# Mutants of a nanobody against UPF0235 protein HPP59_02200

The target, bacterial UPF0235 protein HPP59_02200: MDEIPETVISVKILPKSSRDEIIGMEEGICKVKIKAPPVDGKANKALIKVLAKEFNLPKKSIEIISGWTSRLKRVRISGLTQKDLTSLVSRLTS

The starting nanobody, numbered sequentially along its chain: QVQLVETGGGLVQPGGSLRLSCTASGFTFSNSVMTWYRQAPGKQRELVAVISSDGSSINYTDSVRGRFTISRDNTKNMVYLQMNSLKPEDTAVYYCNVVFSGSWGQGTQVTVSS

All structures and binding outcomes described here were predicted by computer, not measured.

1. The mutant S57H/S101R/G102N scored below the starting nanobody, which remained the working design. S57 in CDR2 had rested against target T86, while in CDR3 the backbone of S101 had hydrogen-bonded to target S10 and R74. The mutant could not be placed reliably. One possible cause was repulsion between the new arginine and target R74.

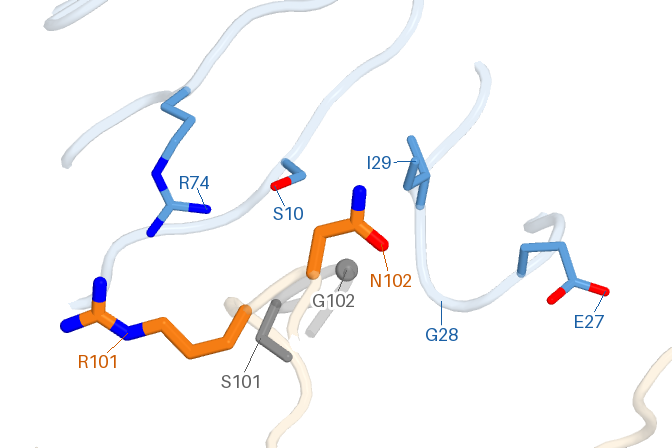
S101R/G102N laid onto the earlier pose near target S10, G28 and R74, with old side chains gray, new ones orange and target residues blue. The close-ups each come from a single predicted structure, whose polar contacts are dashed; the text counts only contacts that most of the models share.

2. S32K/S52R/S53T/F100P underperformed the working design in silico and yielded no dependable complex. The three serines had lain near target Q82 or T86. F100 in CDR3 had packed against target I9, M25, C30, L85, L88 and V89 and paired its backbone with S10. Proline lacks both the ring's reach and an amide hydrogen, making it the likeliest liability.

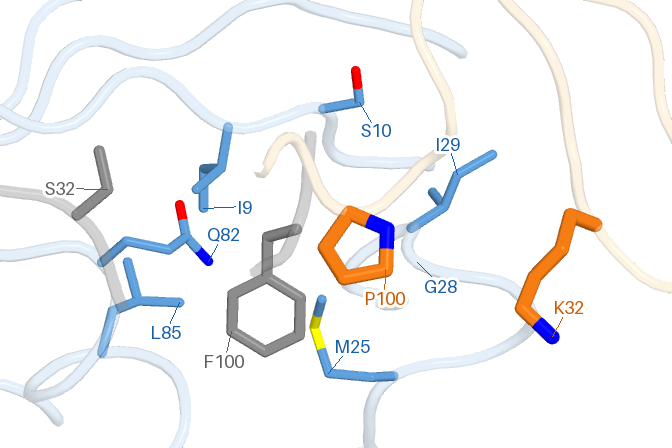
F100P and S32K with target I9, S10, M25, Q82 and L85.

3. With S32T/V33N/S52T, the nanobody was inferior by the score. V33 in CDR1 had lain against target Q82 and L85, whereas the two serines had only grazed the surface. No clear binding mode emerged, perhaps because a polar amide made a poor neighbor for the target's leucine.

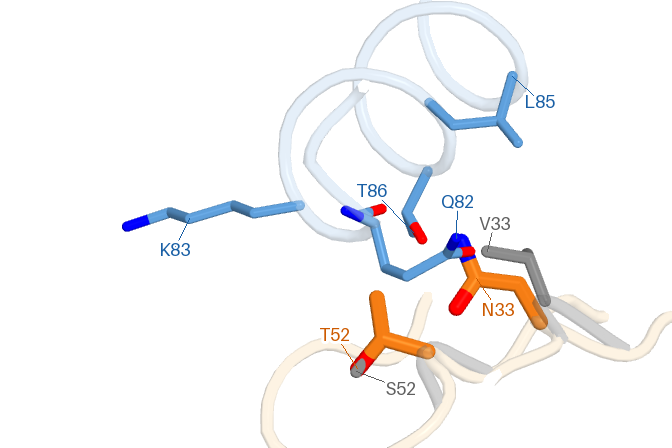
V33N and S52T, superimposed on the earlier pose, beside target Q82, L85 and T86.

4. S52N/S101L/G102D scored below the working design, and its position on the target was uncertain. S52 had been a marginal neighbor of target T86, and G102 had skimmed target S10, E27, G28 and I29. Aspartate there may have cost backbone freedom or brought a like charge near E27, although the mutations at 52 and 101 could also have contributed.

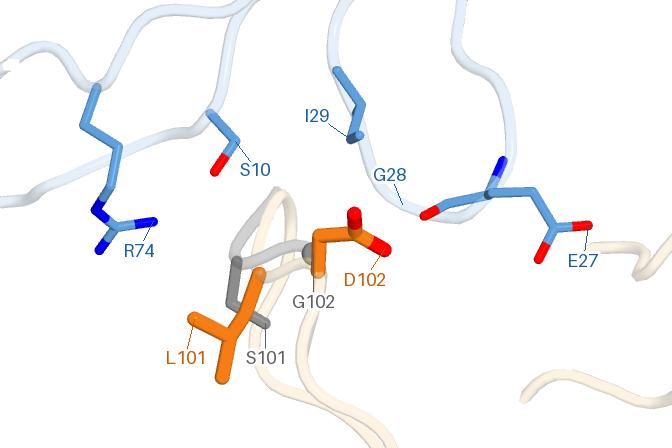
G102D and S101L on the earlier pose, with target S10, E27, G28 and R74.

5. The mutant N31R/S32F/N59Y underperformed in silico. N31 in CDR1 had hydrogen-bonded through its backbone to target Q82, S32 had brushed the same residue, and N59 in CDR2 had hydrogen-bonded to target S90. All three side chains grew, but without a trustworthy model of the complex the contacts did not explain the loss.

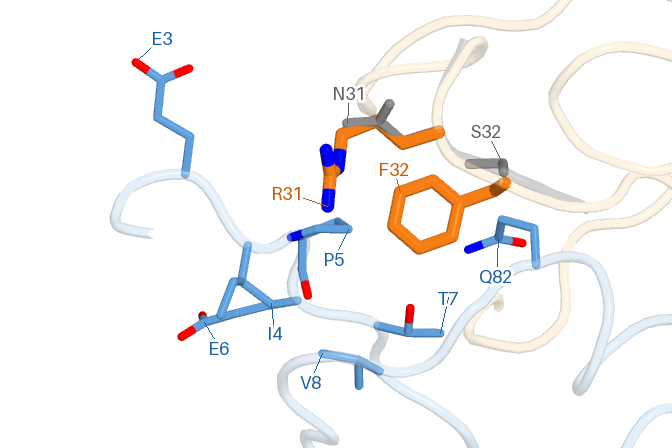
N31R and S32F overlaid on the earlier pose near target I4, P5 and Q82.

6. V33D/S52G/F100T was inferior to the working design by the score and found no settled orientation. Besides trimming a peripheral serine, it put a charge where V33 had met target L85 and a small alcohol where F100 had met the hydrophobic cluster. Either change could have deprived the interface of nonpolar packing.

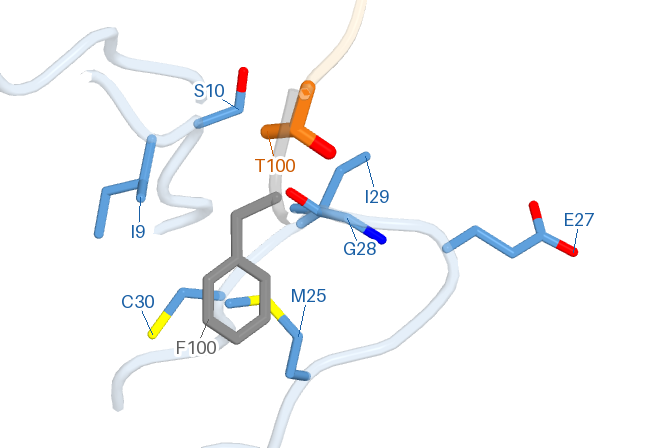
F100T with target I9, S10, M25 and C30.

7. N31D/V33I/S101T also scored below the working design. All three original residues had made hydrogen bonds through their backbones, N31 and V33 to target Q82 and S101 to target S10 and R74. Such conservative replacements could in principle have kept those bonds, so the old contacts offered no clear reason why the predicted complex became unreliable.

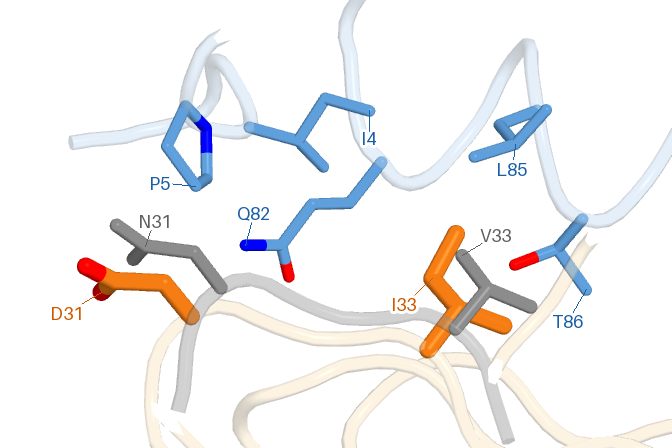
V33I and N31D beside target I4, Q82, L85 and T86.

8. In silico, N31T/S57T/V99T/F100Y underperformed the working design, with no firm placement. N31 and S57 had contacted target Q82 and T86. In CDR3, V99 had packed against target L85 and V89, next to F100. Both CDR3 mutations brought a hydroxyl into a nonpolar setting, where shedding water without gaining a hydrogen bond was plausibly costly.

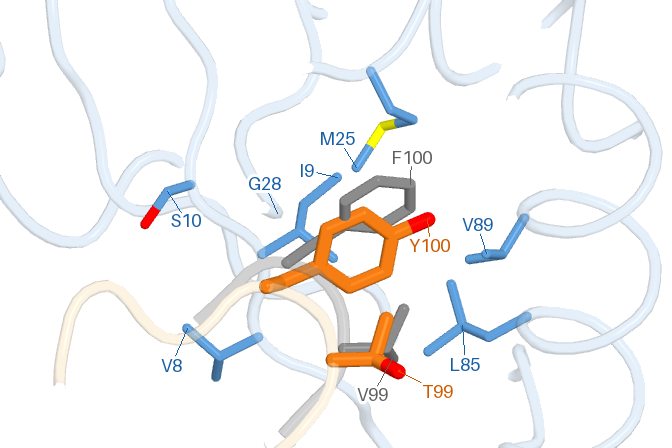
F100Y and V99T with target I9, M25, L85 and V89.

9. The mutant V33I/S101T/G102P was inferior by the score and had no well-defined pose. It enlarged the side chain facing target L85 and placed a branched residue and a proline where CDR3 ran past target S10 and G28. A stiffened loop might have disturbed the backbone bonds of residue 101, but the three effects could not be separated.

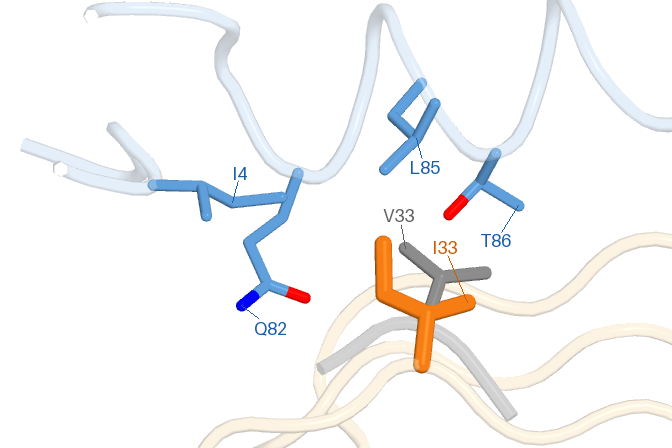
V33I among target I4, Q82, L85 and T86.

10. V33I/S53N/N59W/S101H scored far above the starting nanobody and became the working design. I33 packed against target L85 and T86, giving up the contacts of V33 with Q82. N53 lay against target Q82, as serine had. W59 exchanged target S90 for T93, packing on it and hydrogen-bonding to its backbone, while H101 kept the backbone bonds to target S10 and R74. Elsewhere, F100 reached target L92 and N31 settled against Q82, whereas L47 left target T93, V99 left V89, and W104 lost its hydrogen bond to E27. The broad indole may have secured the end of the target helix, but no mutation was isolated. V33I had already appeared in two lower-scoring mutants, so it did not guarantee a gain.

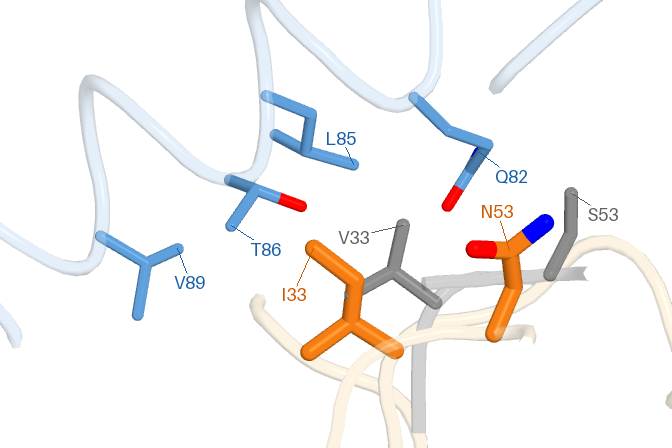
V33I and S53N with target Q82, L85, T86 and V89.

11. N31D/N53S/W59N/H101S was greatly inferior to the new working design by the score. It restored three starting residues, kept I33 and put a charge beside target Q82. The complex became uncertain, in keeping with a role for some of the reverted residues, such as W59 at target T93, though N31D clouded that reading.

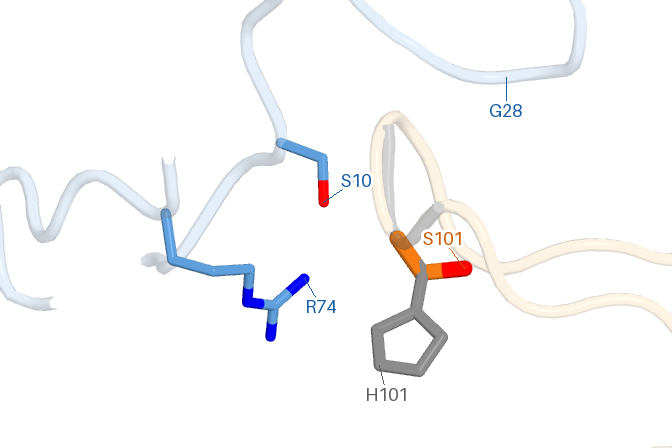
H101S near target S10, G28 and R74.

12. The CDR2 mutant S52N/D54N/S56R scored far below the working design and could not be positioned with confidence. S52 had only grazed target T86, and neither D54 nor S56 had touched the target consistently. The contacts therefore did not account for the drop; a change in the loop's shape or charge was one possibility.

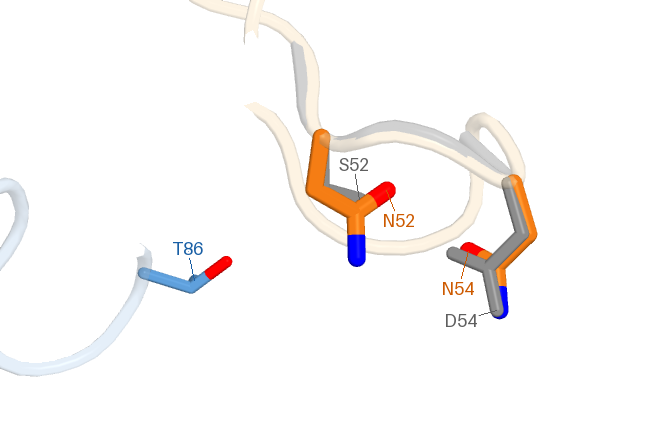
S52N and D54N, laid onto the earlier pose, with target T86.

13. N31D/S52N/S56R underperformed by a wide margin in silico, again without a credible pose. Of the three original residues, only N31 had made substantial contact, through packing and a backbone bond with target Q82. N31D had now featured in three lower-scoring mutants, suggesting that an acid was unwelcome there, although it was never tested alone.

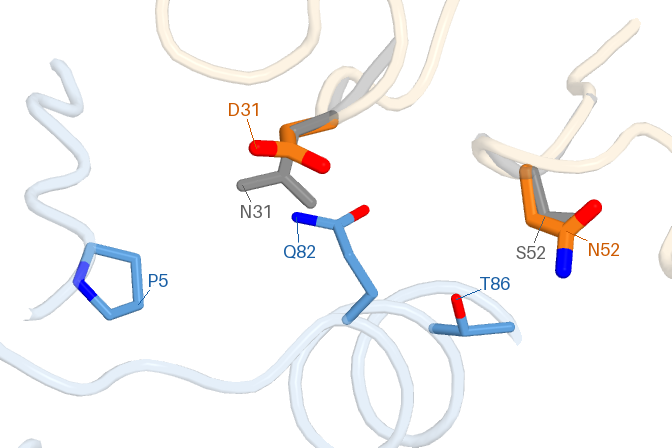
N31D and S52N superimposed on the earlier pose near target P5, Q82 and T86.

14. With N31Y/S52N/V99P/G102Y, the score fell far below that of the working design, and the binding mode was unresolved. N31 and S52 had bordered target Q82 and T86, V99 had packed on target L85, and G102 had paired its backbone with target G28. Proline and tyrosine on either side of F100 and H101 may have distorted this closely fitted stretch.

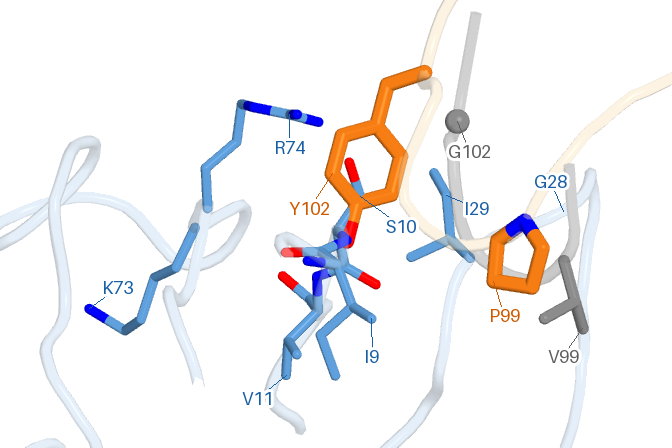
G102Y and V99P on the earlier pose, with target S10, G28, I29 and R74.

15. S32G/F100N/G102E was far inferior by the score and produced no convincing complex. S32 had contributed little contact, but F100 had filled the target's hydrophobic cluster and G102 had bonded to target G28. As with proline, threonine and tyrosine earlier, asparagine at 100 was probably a poor substitute for a large, wholly nonpolar ring.

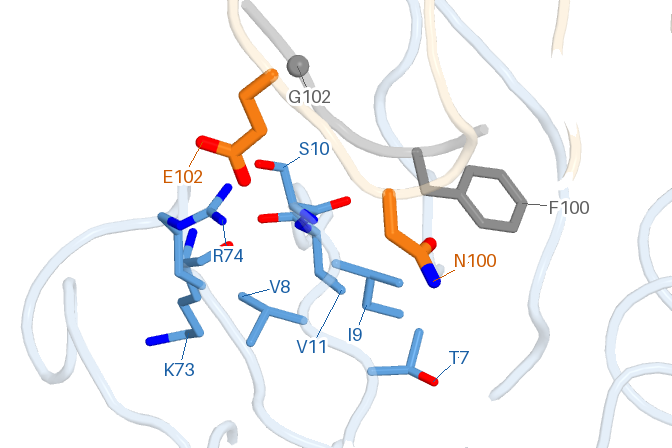
F100N and G102E overlaid on the earlier pose near target I9, S10 and R74.

16. The mutant N31S/W59L/V99Y greatly underperformed the working design in silico. Serine shortened the side chain against target Q82, leucine lacked the indole that had met target T93, and tyrosine was much bulkier than the valine on target L85. No reliable pose remained, so lost contact and crowding were both only conjectures.

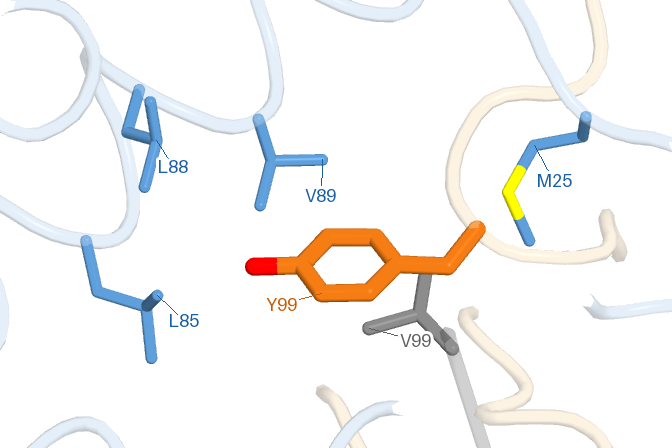
V99Y with target M25, L85, L88 and V89.

17. N31L/S32Y/S57P/G102R scored far below the working design, its placement left in doubt. S32 and S57 had been at the fringe of the interface, whereas N31 had engaged target Q82 and G102 had paired with target G28. Every mutant that replaced either of the latter two had scored lower, which made them the more likely causes.

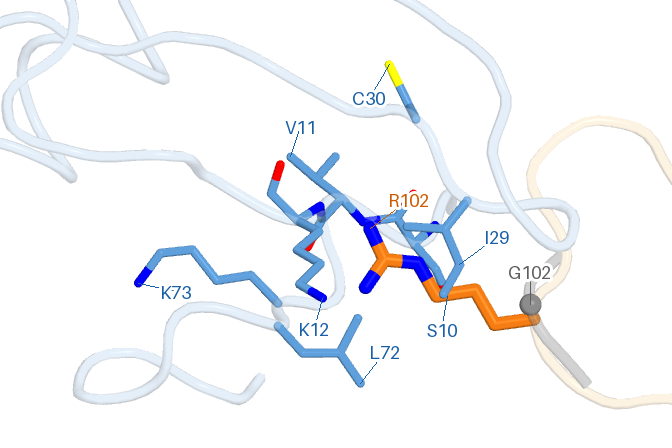
G102R laid onto the earlier pose beside target S10, K12, I29 and K73.

18. S52N/S56R/S57P was superior by the score and became the working design. Where S52 had merely skimmed target T86, N52 hydrogen-bonded to it and packed against it. R56 just reached T86, and P57 lost the serine's faint contacts with T86 and S90. N31 shifted its packing from target Q82 to I4, V99 moved from target L85 to V89, I33 gained V89, and W104 lost contact with G28. S52N/S56R had scored far lower alongside D54N or N31D. Either those partners were harmful or proline shaped CDR2 so that N52 could engage; the mutants did not distinguish these explanations.

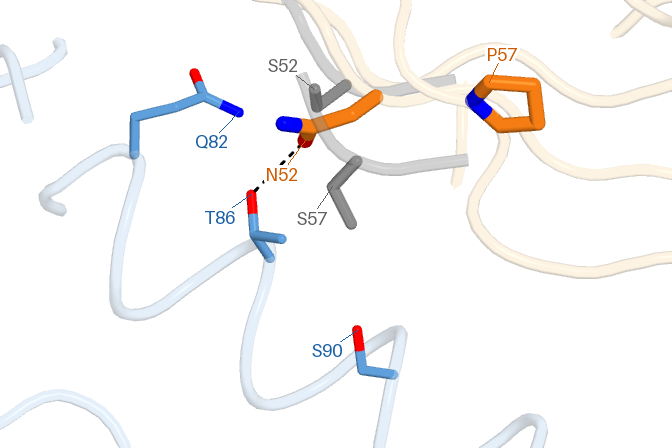
S52N and S57P with target Q82, T86 and S90.

The best design overall came from mutant 18 and carried V33I/S52N/S53N/S56R/S57P/N59W/S101H. It scored far above the starting nanobody and had a confidently predicted interface.

Its sequence: QVQLVETGGGLVQPGGSLRLSCTASGFTFSNSIMTWYRQAPGKQRELVAVINNDGRPIWYTDSVRGRFTISRDNTKNMVYLQMNSLKPEDTAVYYCNVVFHGSWGQGTQVTVSS

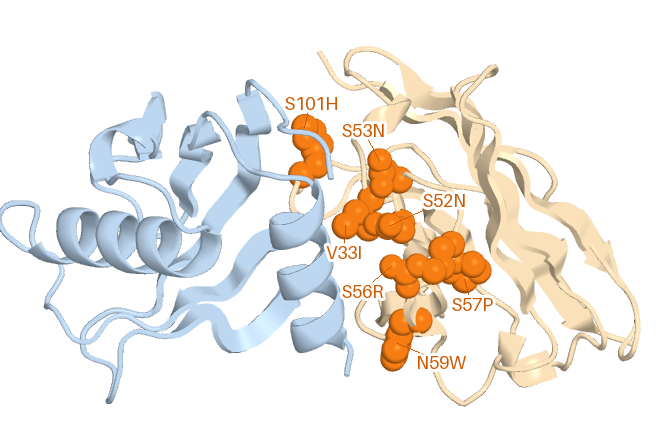
The whole final complex, with the target pale blue, the nanobody pale orange and side chains that differ from the start as orange spheres.

For this target, the predictions favored a phenylalanine at binder position 100, seated among target I9, M25, C30, L85, L88, V89 and L92. They also favored a CDR3 backbone able to hydrogen-bond with target S10, G28 and R74, with histidine at 101 and glycine at 102. Along the target helix, the preferred binder had aliphatic I33 and V99 against the L85–V89 surface, the amides N52 and N53 at target T86 and Q82, I58 on target S90, and the large ring of W59 at target T93. N31 lay against target I4. The nanobody framework completed the site, with R45 salt-bridged to target E27, W104 packed on that residue, and Y37 hydrogen-bonded to the backbone of target G28.

The predictions disfavored mutants with polar residues at 33, hydroxyls or proline at 99 or 100, or any tested replacement of N31, S32, F100 or G102. Because mutations always came in groups, these preferences applied most firmly to combinations: V33I, S52N, S56R and S57P each appeared in both higher- and lower-scoring mutants.